Editing a minibinder against a DUF3509 domain-containing protein

Our target is a DUF3509 domain-containing protein, or possibly one domain of it: MNTPLRFNEALLIADRAFRPFQCVAWAPQDGTGVVSISVIDRTNTRLLGRQLSSATYSDPQQLEDALQRSRDELSSQGFDLAPWSMPE

The starting binder, our first template: SFSKEDILEIVNEYIDKFSGGGGRISKANARRMLEEAKEDLLRRAESERQRRKIELLIKAIGFMVEDDPSDIFEVEIMKENIKNIHFLIFN

Predicted complex (target, then binder):
Amino acid sequence: MNTPLRFNEALLIADRAFRPFQCVAWAPQDGTGVVSISVIDRTNTRLLGRQLSSATYSDPQQLEDALQRSRDELSSQGFDLAPWSMPE
Amino acid sequence: SFSKEDILEIVNEYIDKFSGGGGRISKANARRMLEEAKEDLLRRAESERQRRKIELLIKAIGFMVEDDPSDIFEVEIMKENIKNIHFLIFN
Repeated sequence: MNTPLRFNEALLIADRAFRPFQCVAWAPQDGTGVVSISVIDRTNTRLLGRQLSSATYSDPQQLEDALQRSRDELSSQGFDLAPWSMPE
Repeated sequence: SFSKEDILEIVNEYIDKFSGGGGRISKANARRMLEEAKEDLLRRAESERQRRKIELLIKAIGFMVEDDPSDIFEVEIMKENIKNIHFLIFN
């Protein structure tokens, strides 16, 4: 059974999941606990935007599944992502 | 120094300018605010690293504005949300 991820741990994992592209993230102060993540290229063009609930990003398996789905979408659009696997 | 906090102080001044000192700012005015704040910040930048930081922060705020379905934003909530944007690569 995995320990829940803290917000900053989840963001570091997401950042590595989309290399060589950049991530920006924000967590609005609206009480929902949702995080918005955007993957951008070198010219700051948004390639993909996603919203993750705290239930998703704090659970390592749910975070892995969400990030892998997003990686698959980017790959299907022709973007070359660096190899990635969920850290322990 | 040219910290994230320094950038945010200037962005917040532009929010106040484009809201007319009120408690709300329209989405259209938020877009104009971001363009003018970006131009001001880029004139102040002293390095390519600072320019990249400015461009990234302004772009992230732009995504936040465009992704919200509302056409009106509460100024104080907008300021707080912007304060909490995370640049993972620049931390």

Every structure and binding outcome here comes from a model, and none from a measurement.

1. We begin with A60Y, in the binder's third helix, where alanine rests against target Val24. For predicted binding, the edit is inconsequential, so we keep the template. The binder shifts, and tyrosine reaches target Gln22 and Ile40 as well as Val24, but binder Phe63 loses target Ser38 and Arg46. The gains and losses may simply cancel.

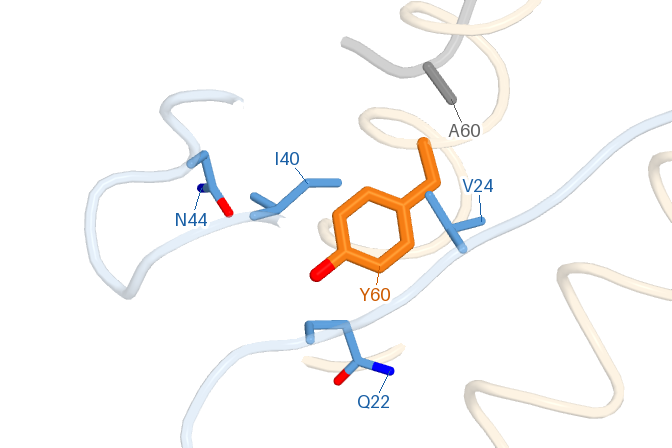
A60Y beside target Gln22, Val24 and Ile40, with the old side chain gray, the new one orange and target residues blue. Each close-up shows one of several predicted models, with close polar atoms joined by dashes; the text goes by what most predictions agree on, which may be fewer bonds.

2. Next is L56K+M64S+L88Y. Binder Leu56 touches target Val24, Met64 lies on target Trp26, and Leu88 meets target Leu11 and Asp15. Placed in the template, these edits shift predicted binding unfavorably. No reliable bound arrangement emerges. Putting polar groups against Val24 and Trp26 may cost hydrophobic packing, but we cannot separate the three edits.

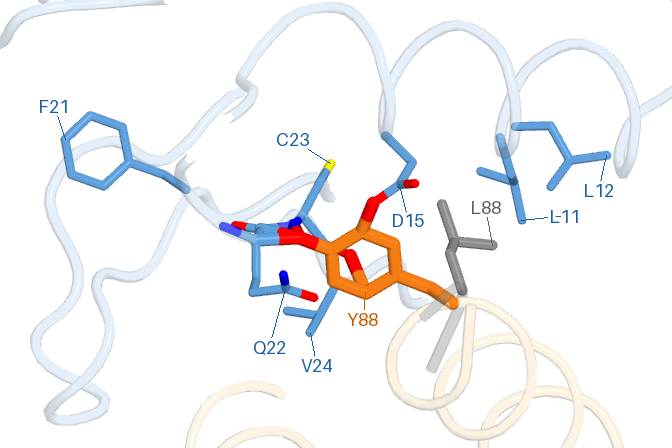
L88Y near target Leu11, Leu12, Asp15 and Val24.

3. Now take I89V, in the fourth helix, where isoleucine only grazes target Gln22. Swap it in and the binder is expected to bind much like the template. Valine makes no lasting contact, and in this pose the missing methyl group probably had little to do.

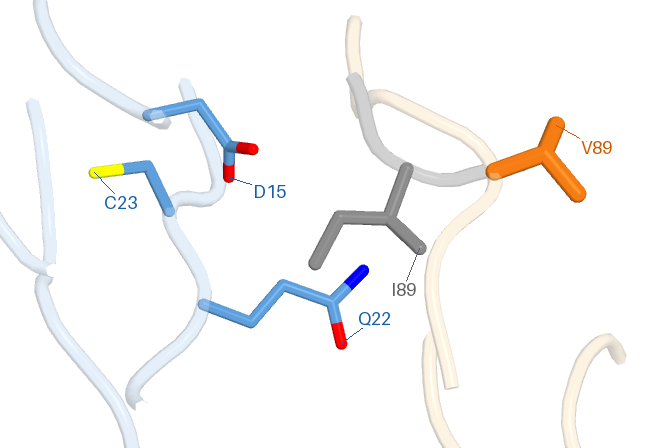
I89V with target Asp15, Gln22 and Cys23.

4. L88D puts an acid where leucine touches target Leu11 and Asp15. This variant roughly matches the template in predicted binding. Aspartate holds no steady contact, while elsewhere binder Ile77 picks up target Gln29 and binder Asn81 loses its contacts. Leucine's packing seems dispensable in this template.

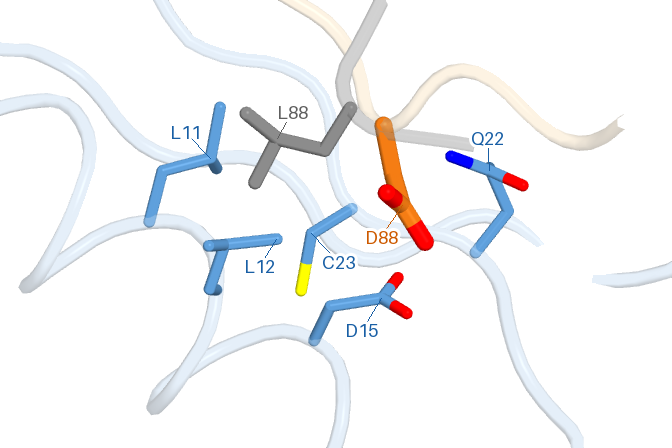
L88D with target Leu11, Leu12 and Asp15.

5. E80D shortens a fourth-helix glutamate that leans on target Gln29. For modelled binding, it makes little difference. Aspartate keeps the charge but scarcely reaches Gln29, which suggests that the original contact is worth little.

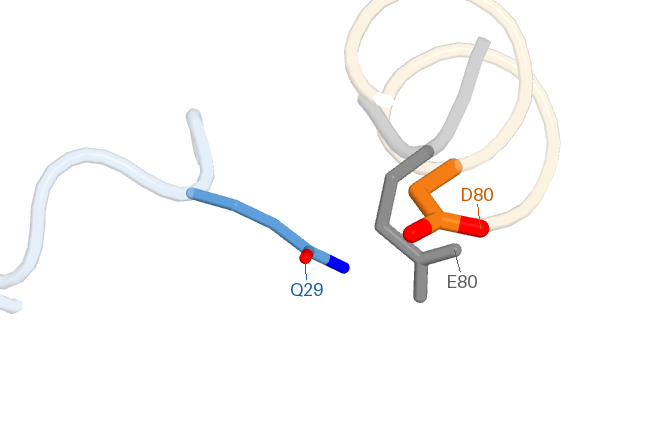
E80D beside target Gln29.

6. E80R+L88S+I89V revisits the glutamate on target Gln29, the leucine on target Leu11 and Asp15, and the isoleucine near target Gln22. Together the edits leave predicted binding about where it was. Binder Ser88 hydrogen-bonds to Asp15, arginine and valine only brush the target, and binder Ile85 loses target Trp26. An exposed hydrogen bond competes with water, which may limit its value.

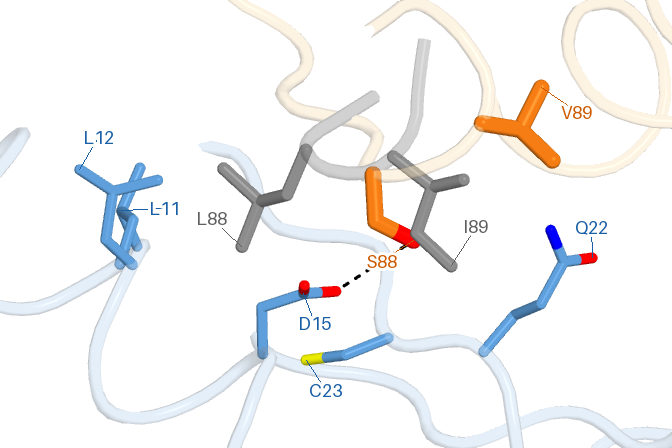
L88S and I89V near target Leu11, Asp15 and Gln22.

7. Consider E55T+E80S+I85Y. Binder Glu55, in the third helix, skims target Asn44, Glu80 touches target Gln29, and Ile85, in the fourth, sits on target Trp26. Swap these in and we get a stronger predicted binder, our new template. The pose shifts, and binder Asn84 and His86 form backbone-to-backbone hydrogen bonds with target Gln29 and Ala27, respectively. The tyrosine spans target Trp26, Ala27 and Pro28, the threonine still skims Asn44, and the serine has no steady partner. With three edits together, we cannot credit any one.

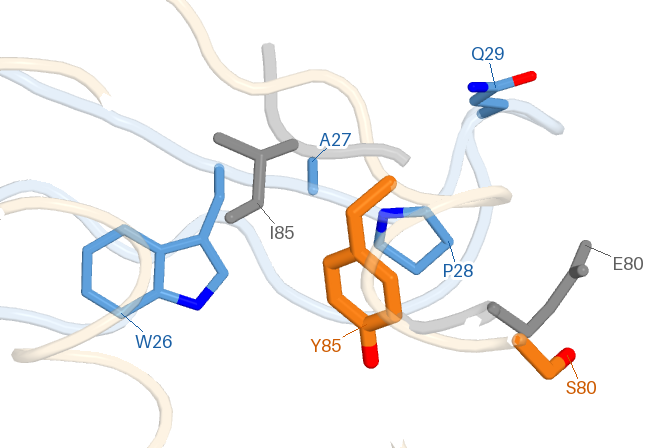
I85Y and E80S along target Trp26 to Gln29, with the old binder laid onto the new pose.

8. Y85R replaces the ring lying across target Trp26, Ala27 and Pro28. For predicted binding, it is very harmful, and the binder can no longer be placed with confidence. A likely reason is that this largely nonpolar patch offers a charged side chain little in return for shedding its water.

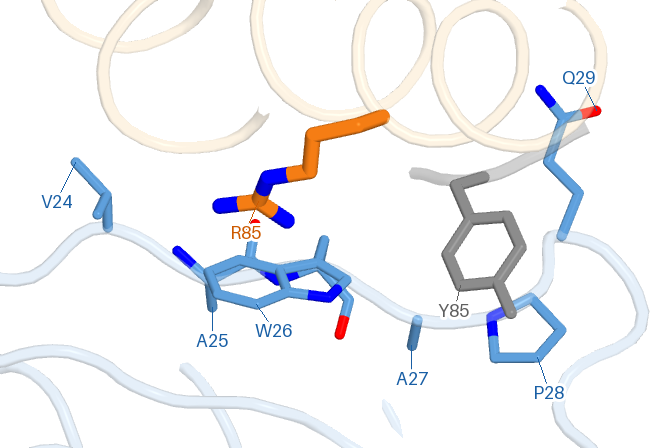
Y85R near target Trp26, Ala27 and Pro28, with the variant laid onto the template's pose.

9. F87L changes a fourth-helix phenylalanine that now touches target Trp26. In the template, it moves computed binding the unfavorable way. Leucine finds no stable contact, the binder shifts, binder Phe63 leaves Trp26, and the backbone bond to target Gln29 goes. The larger ring may help brace this pose.

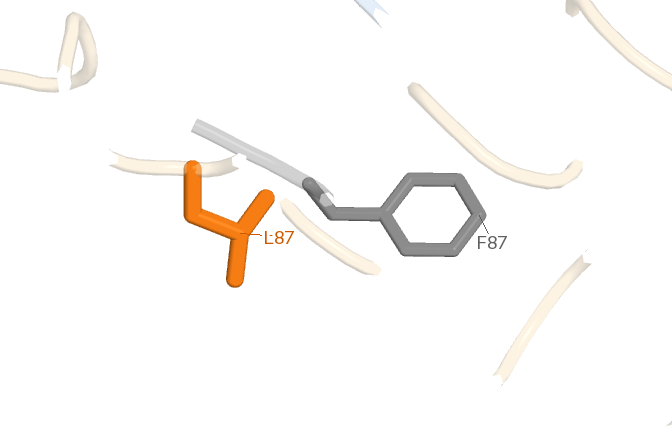
F87L, with the old binder laid onto the new pose and no target residue close enough to draw.

10. N84W alters the residue whose backbone bonds to target Gln29. Swap it in and the binder ends up weaker in the prediction. Tryptophan settles against Phe7, Asn8 and Leu11 on a target helix, but the pose moves, that backbone bond is lost, and binder Leu56 and Phe63 leave target Val24. The new packing apparently fails to repay what it displaces.

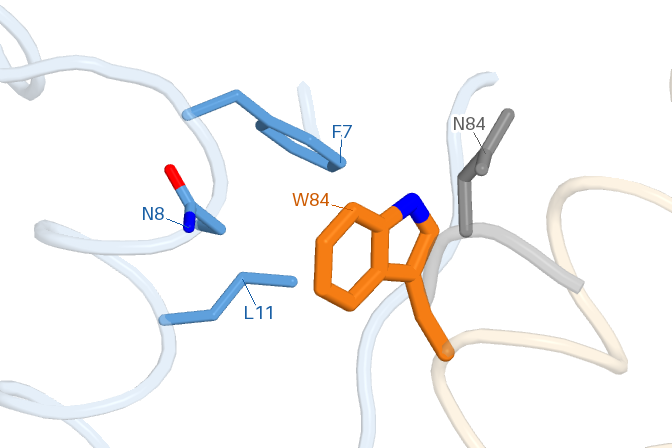
N84W with target Phe7, Asn8 and Leu11, the old binder overlaid on the new pose.

11. D67T replaces the third-helix aspartate that forms a salt bridge with target Arg46. This variant is predicted to underperform the template badly. There is no trustworthy pose to inspect, but neutral threonine cannot supply the countercharge, so the salt bridge is probably an important anchor.

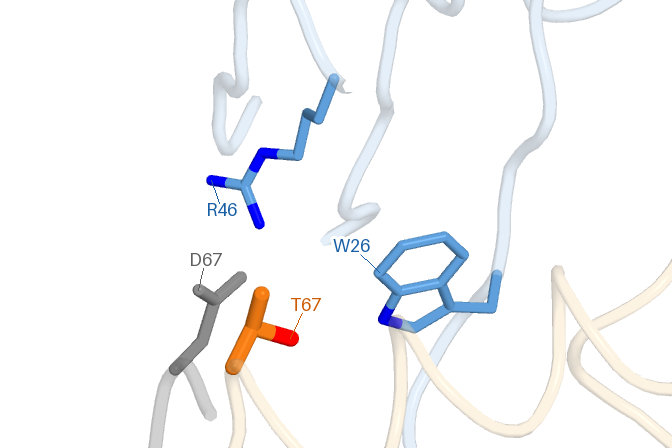
D67T with target Trp26 and Arg46.

12. In L56T+Y85I+I89V, the old leucine rests on target Val24, the tyrosine covers target Trp26 to Pro28, and the isoleucine grazes target Cys23 and Val24. For predicted binding, the combination is harmful. Binder Ile85 keeps only Trp26, while Thr56 and Val89 hardly meet the target. As the pose shifts, binder His86 moves its backbone bond from target Ala27 to Ala25. This variant alone cannot tell us which edit is responsible.

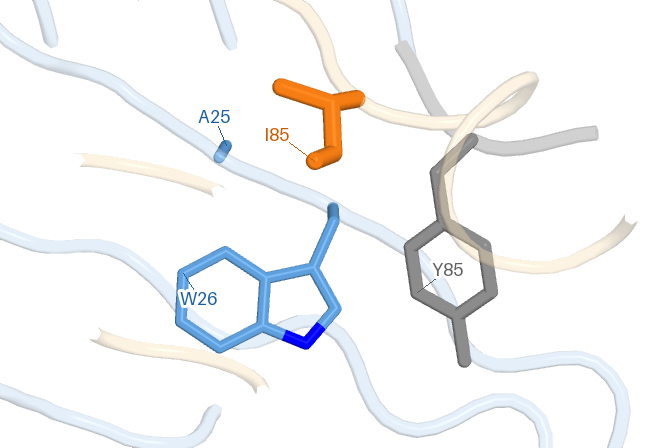
Y85I beside target Ala25 and Trp26, with the old binder laid onto the new pose.

13. Y85F+I89Q+N91Q changes that same tyrosine and isoleucine, plus a loop asparagine that brushes target Arg19 and Gln22. Placed in the template, the set shifts modelled binding unfavorably. Phenylalanine touches only target Trp26, neither glutamine takes hold, and the shifted binder loses its backbone bonds to target Ala27 and Gln29. Those losses may contribute, though we cannot assign them to one edit.

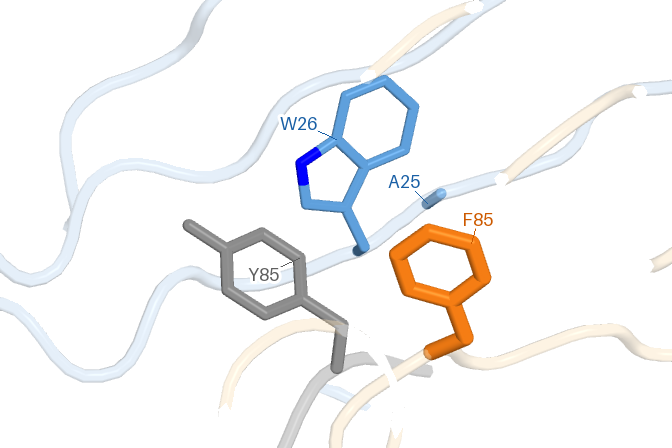
Y85F beside target Ala25 and Trp26, the old binder overlaid on the new pose.

14. A60M lengthens the alanine that sits on target Val24. Swap it in and we expect a weaker binder. Methionine still touches only Val24, and binder Phe63 loses its own contact there. Crowding is possible, but tyrosine was tolerated in the starting binder, so size alone does not explain this.

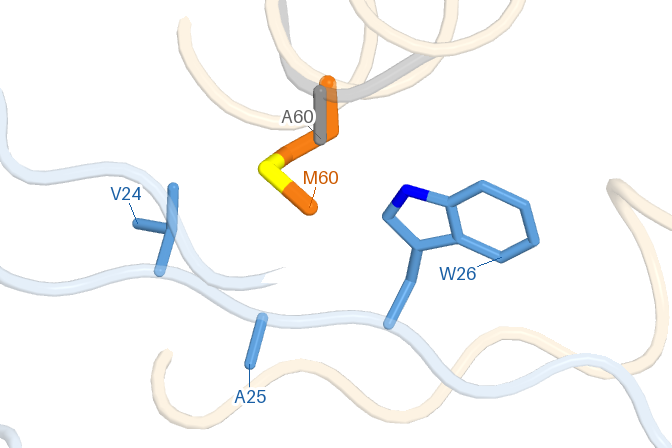
A60M with target Val24, Ala25 and Trp26.

15. Now Y85I comes alone, replacing the ring on target Trp26, Ala27 and Pro28. This variant is predicted to outbind the template by a wide margin, and it becomes the new template. Isoleucine nestles against target Val24 and Trp26, and the binder resettles: its Leu56 moves to target Ile40, its Asp67 adds packing on Trp26, and its Ile72 backbone bonds to target Gln29. A compact, branched hydrocarbon seems to suit this arrangement. The same edit appeared in variant 12, so L56T, I89V or both evidently masked the benefit.

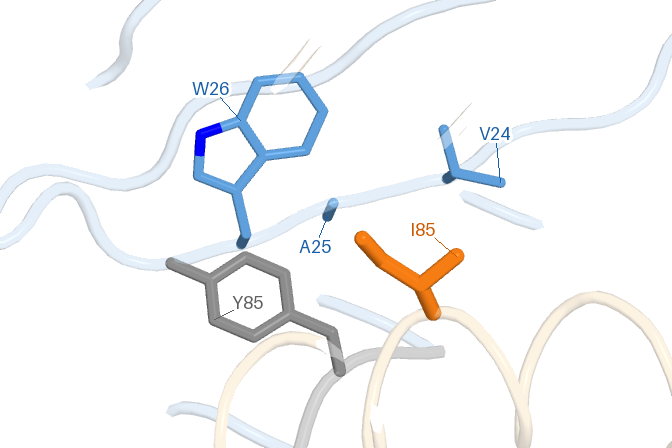
Y85I with target Val24, Ala25 and Trp26, the old binder laid onto the new pose.

16. T55Y enlarges a threonine that only just reaches target Asn44. For predicted binding, the edit is inconsequential, and threonine stays. Tyrosine makes the same glancing contact, although binder Lys59 regains Asn44. This position probably lies too near the rim for a ring to help.

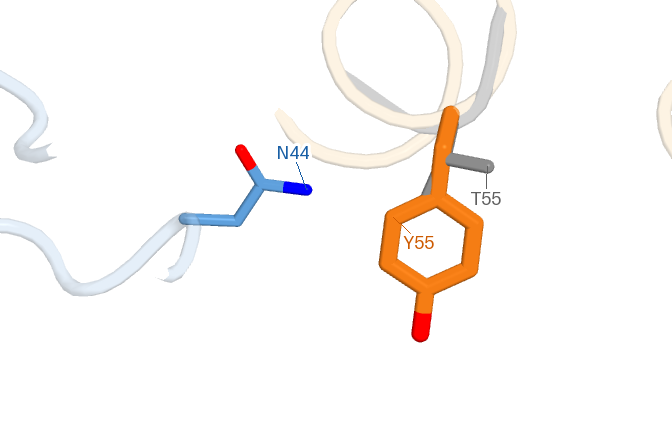
T55Y beside target Asn44.

17. Next comes D67Y+F73T+I85F. The aspartate pairs with target Arg46 and touches target Trp26, the phenylalanine reaches from a binder strand to target Gln29, and the isoleucine rests on target Val24 and Trp26. In the template, these edits shift predicted binding sharply for the worse, leaving the pose uncertain. Losing the salt bridge is a plausible cause, given variant 11, but the other edits may add to the damage.

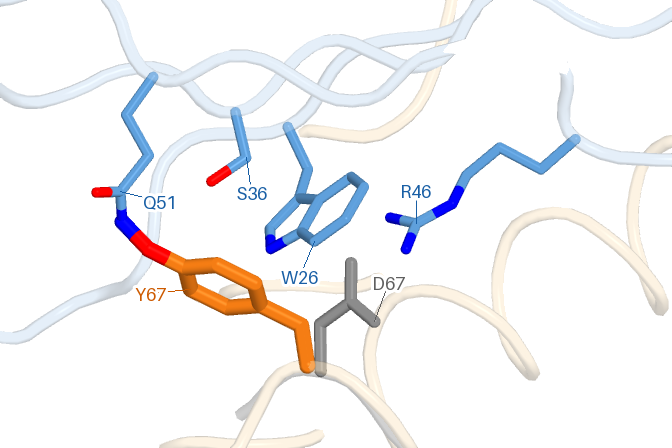
D67Y with target Trp26, Ser36, Arg46 and Gln51.

18. In E74I+I77G+N91Q, the old glutamate bonds through its backbone to target Gln29, the isoleucine presses on that same residue, and the asparagine has no regular partner. Swap these in and the predicted binder ends up far weaker. None of the new residues holds the target, the pose shifts, and binder Ile72 also loses its bond to Gln29. Glycine removes a side chain and may loosen the fourth helix, though its effect is not isolated.

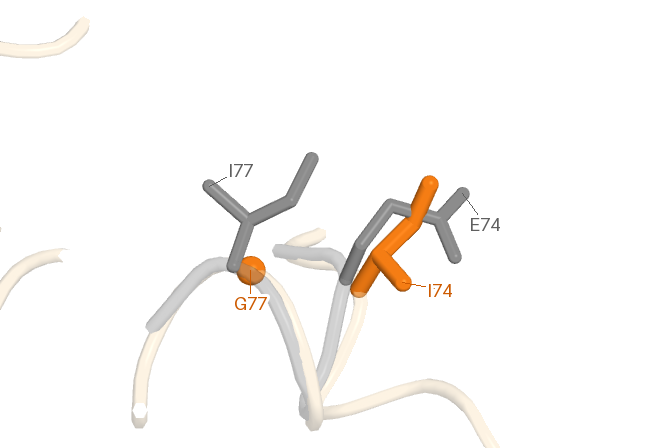
I77G and E74I, with the old binder laid onto the new pose and no target residue near enough to draw.

19. F73E+I77T+I89Q puts polar groups in place of two side chains on target Gln29 and one on target Gln22 and Val24. This variant falls far short of the template in predicted binding. The pose shifts, glutamate and threonine let go of Gln29, and glutamine keeps only Gln22. The backbone bonds from binder Ile72 and Glu74 vanish too, suggesting that nonpolar packing around Gln29 helps position them.

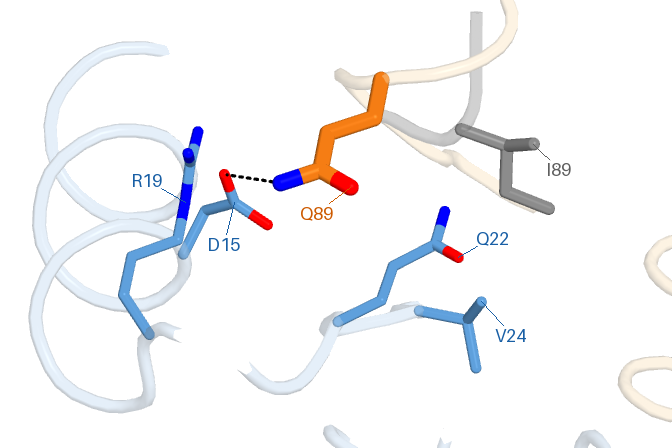
I89Q with target Asp15, Arg19, Gln22 and Val24.

The best design overall is variant 15: SFSKEDILEIVNEYIDKFSGGGGRISKANARRMLEEAKEDLLRRAESERQRRKITLLIKAIGFMVEDDPSDIFEVEIMKSNIKNIHFLIFN

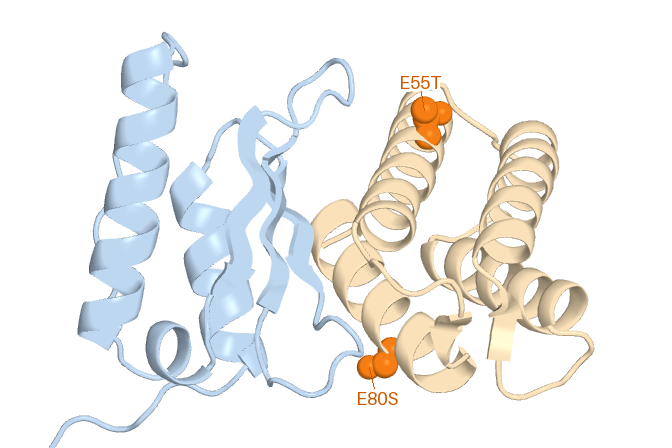
The final complex, with the target pale blue, the binder pale orange and side chains that differ from the start as orange spheres.

Its interface is confidently modelled, and its predicted binding is far better than at the start. Yet position 85 has returned to isoleucine, so the net change is just E55T+E80S. Neither new residue is a main contact. Removing two glutamates may let the binder settle differently, but the contacts do not show why, and neither edit is tested alone.

So what does this target want? The predictions favor nonpolar cover for its strand residues Val24, Trp26 and Ile40, supplied by binder Leu56, Ala60, Phe63, Met64, Ile85, Leu88 and Ile89. The clearest preference is at 85, where isoleucine beats tyrosine and arginine fares badly. They also favor aspartate at binder position 67, facing target Arg46. Around target Gln29, they favor the bulky nonpolar binder residues Phe73 and Ile77 alongside backbone bonds from positions 72 and 74, though that evidence comes from combined edits. At the binder's rim, they favor neutral residues at 55 and 80 together.

The predictions argue against removing the charge at 67, adding one at 85, or making several packing residues polar at once. In the intermediate template, they also prefer alanine to methionine at 60, asparagine to tryptophan at 84, and phenylalanine to leucine at 87. A side chain that touches more of this target can displace its neighbors, so judge each edit by the whole predicted interface.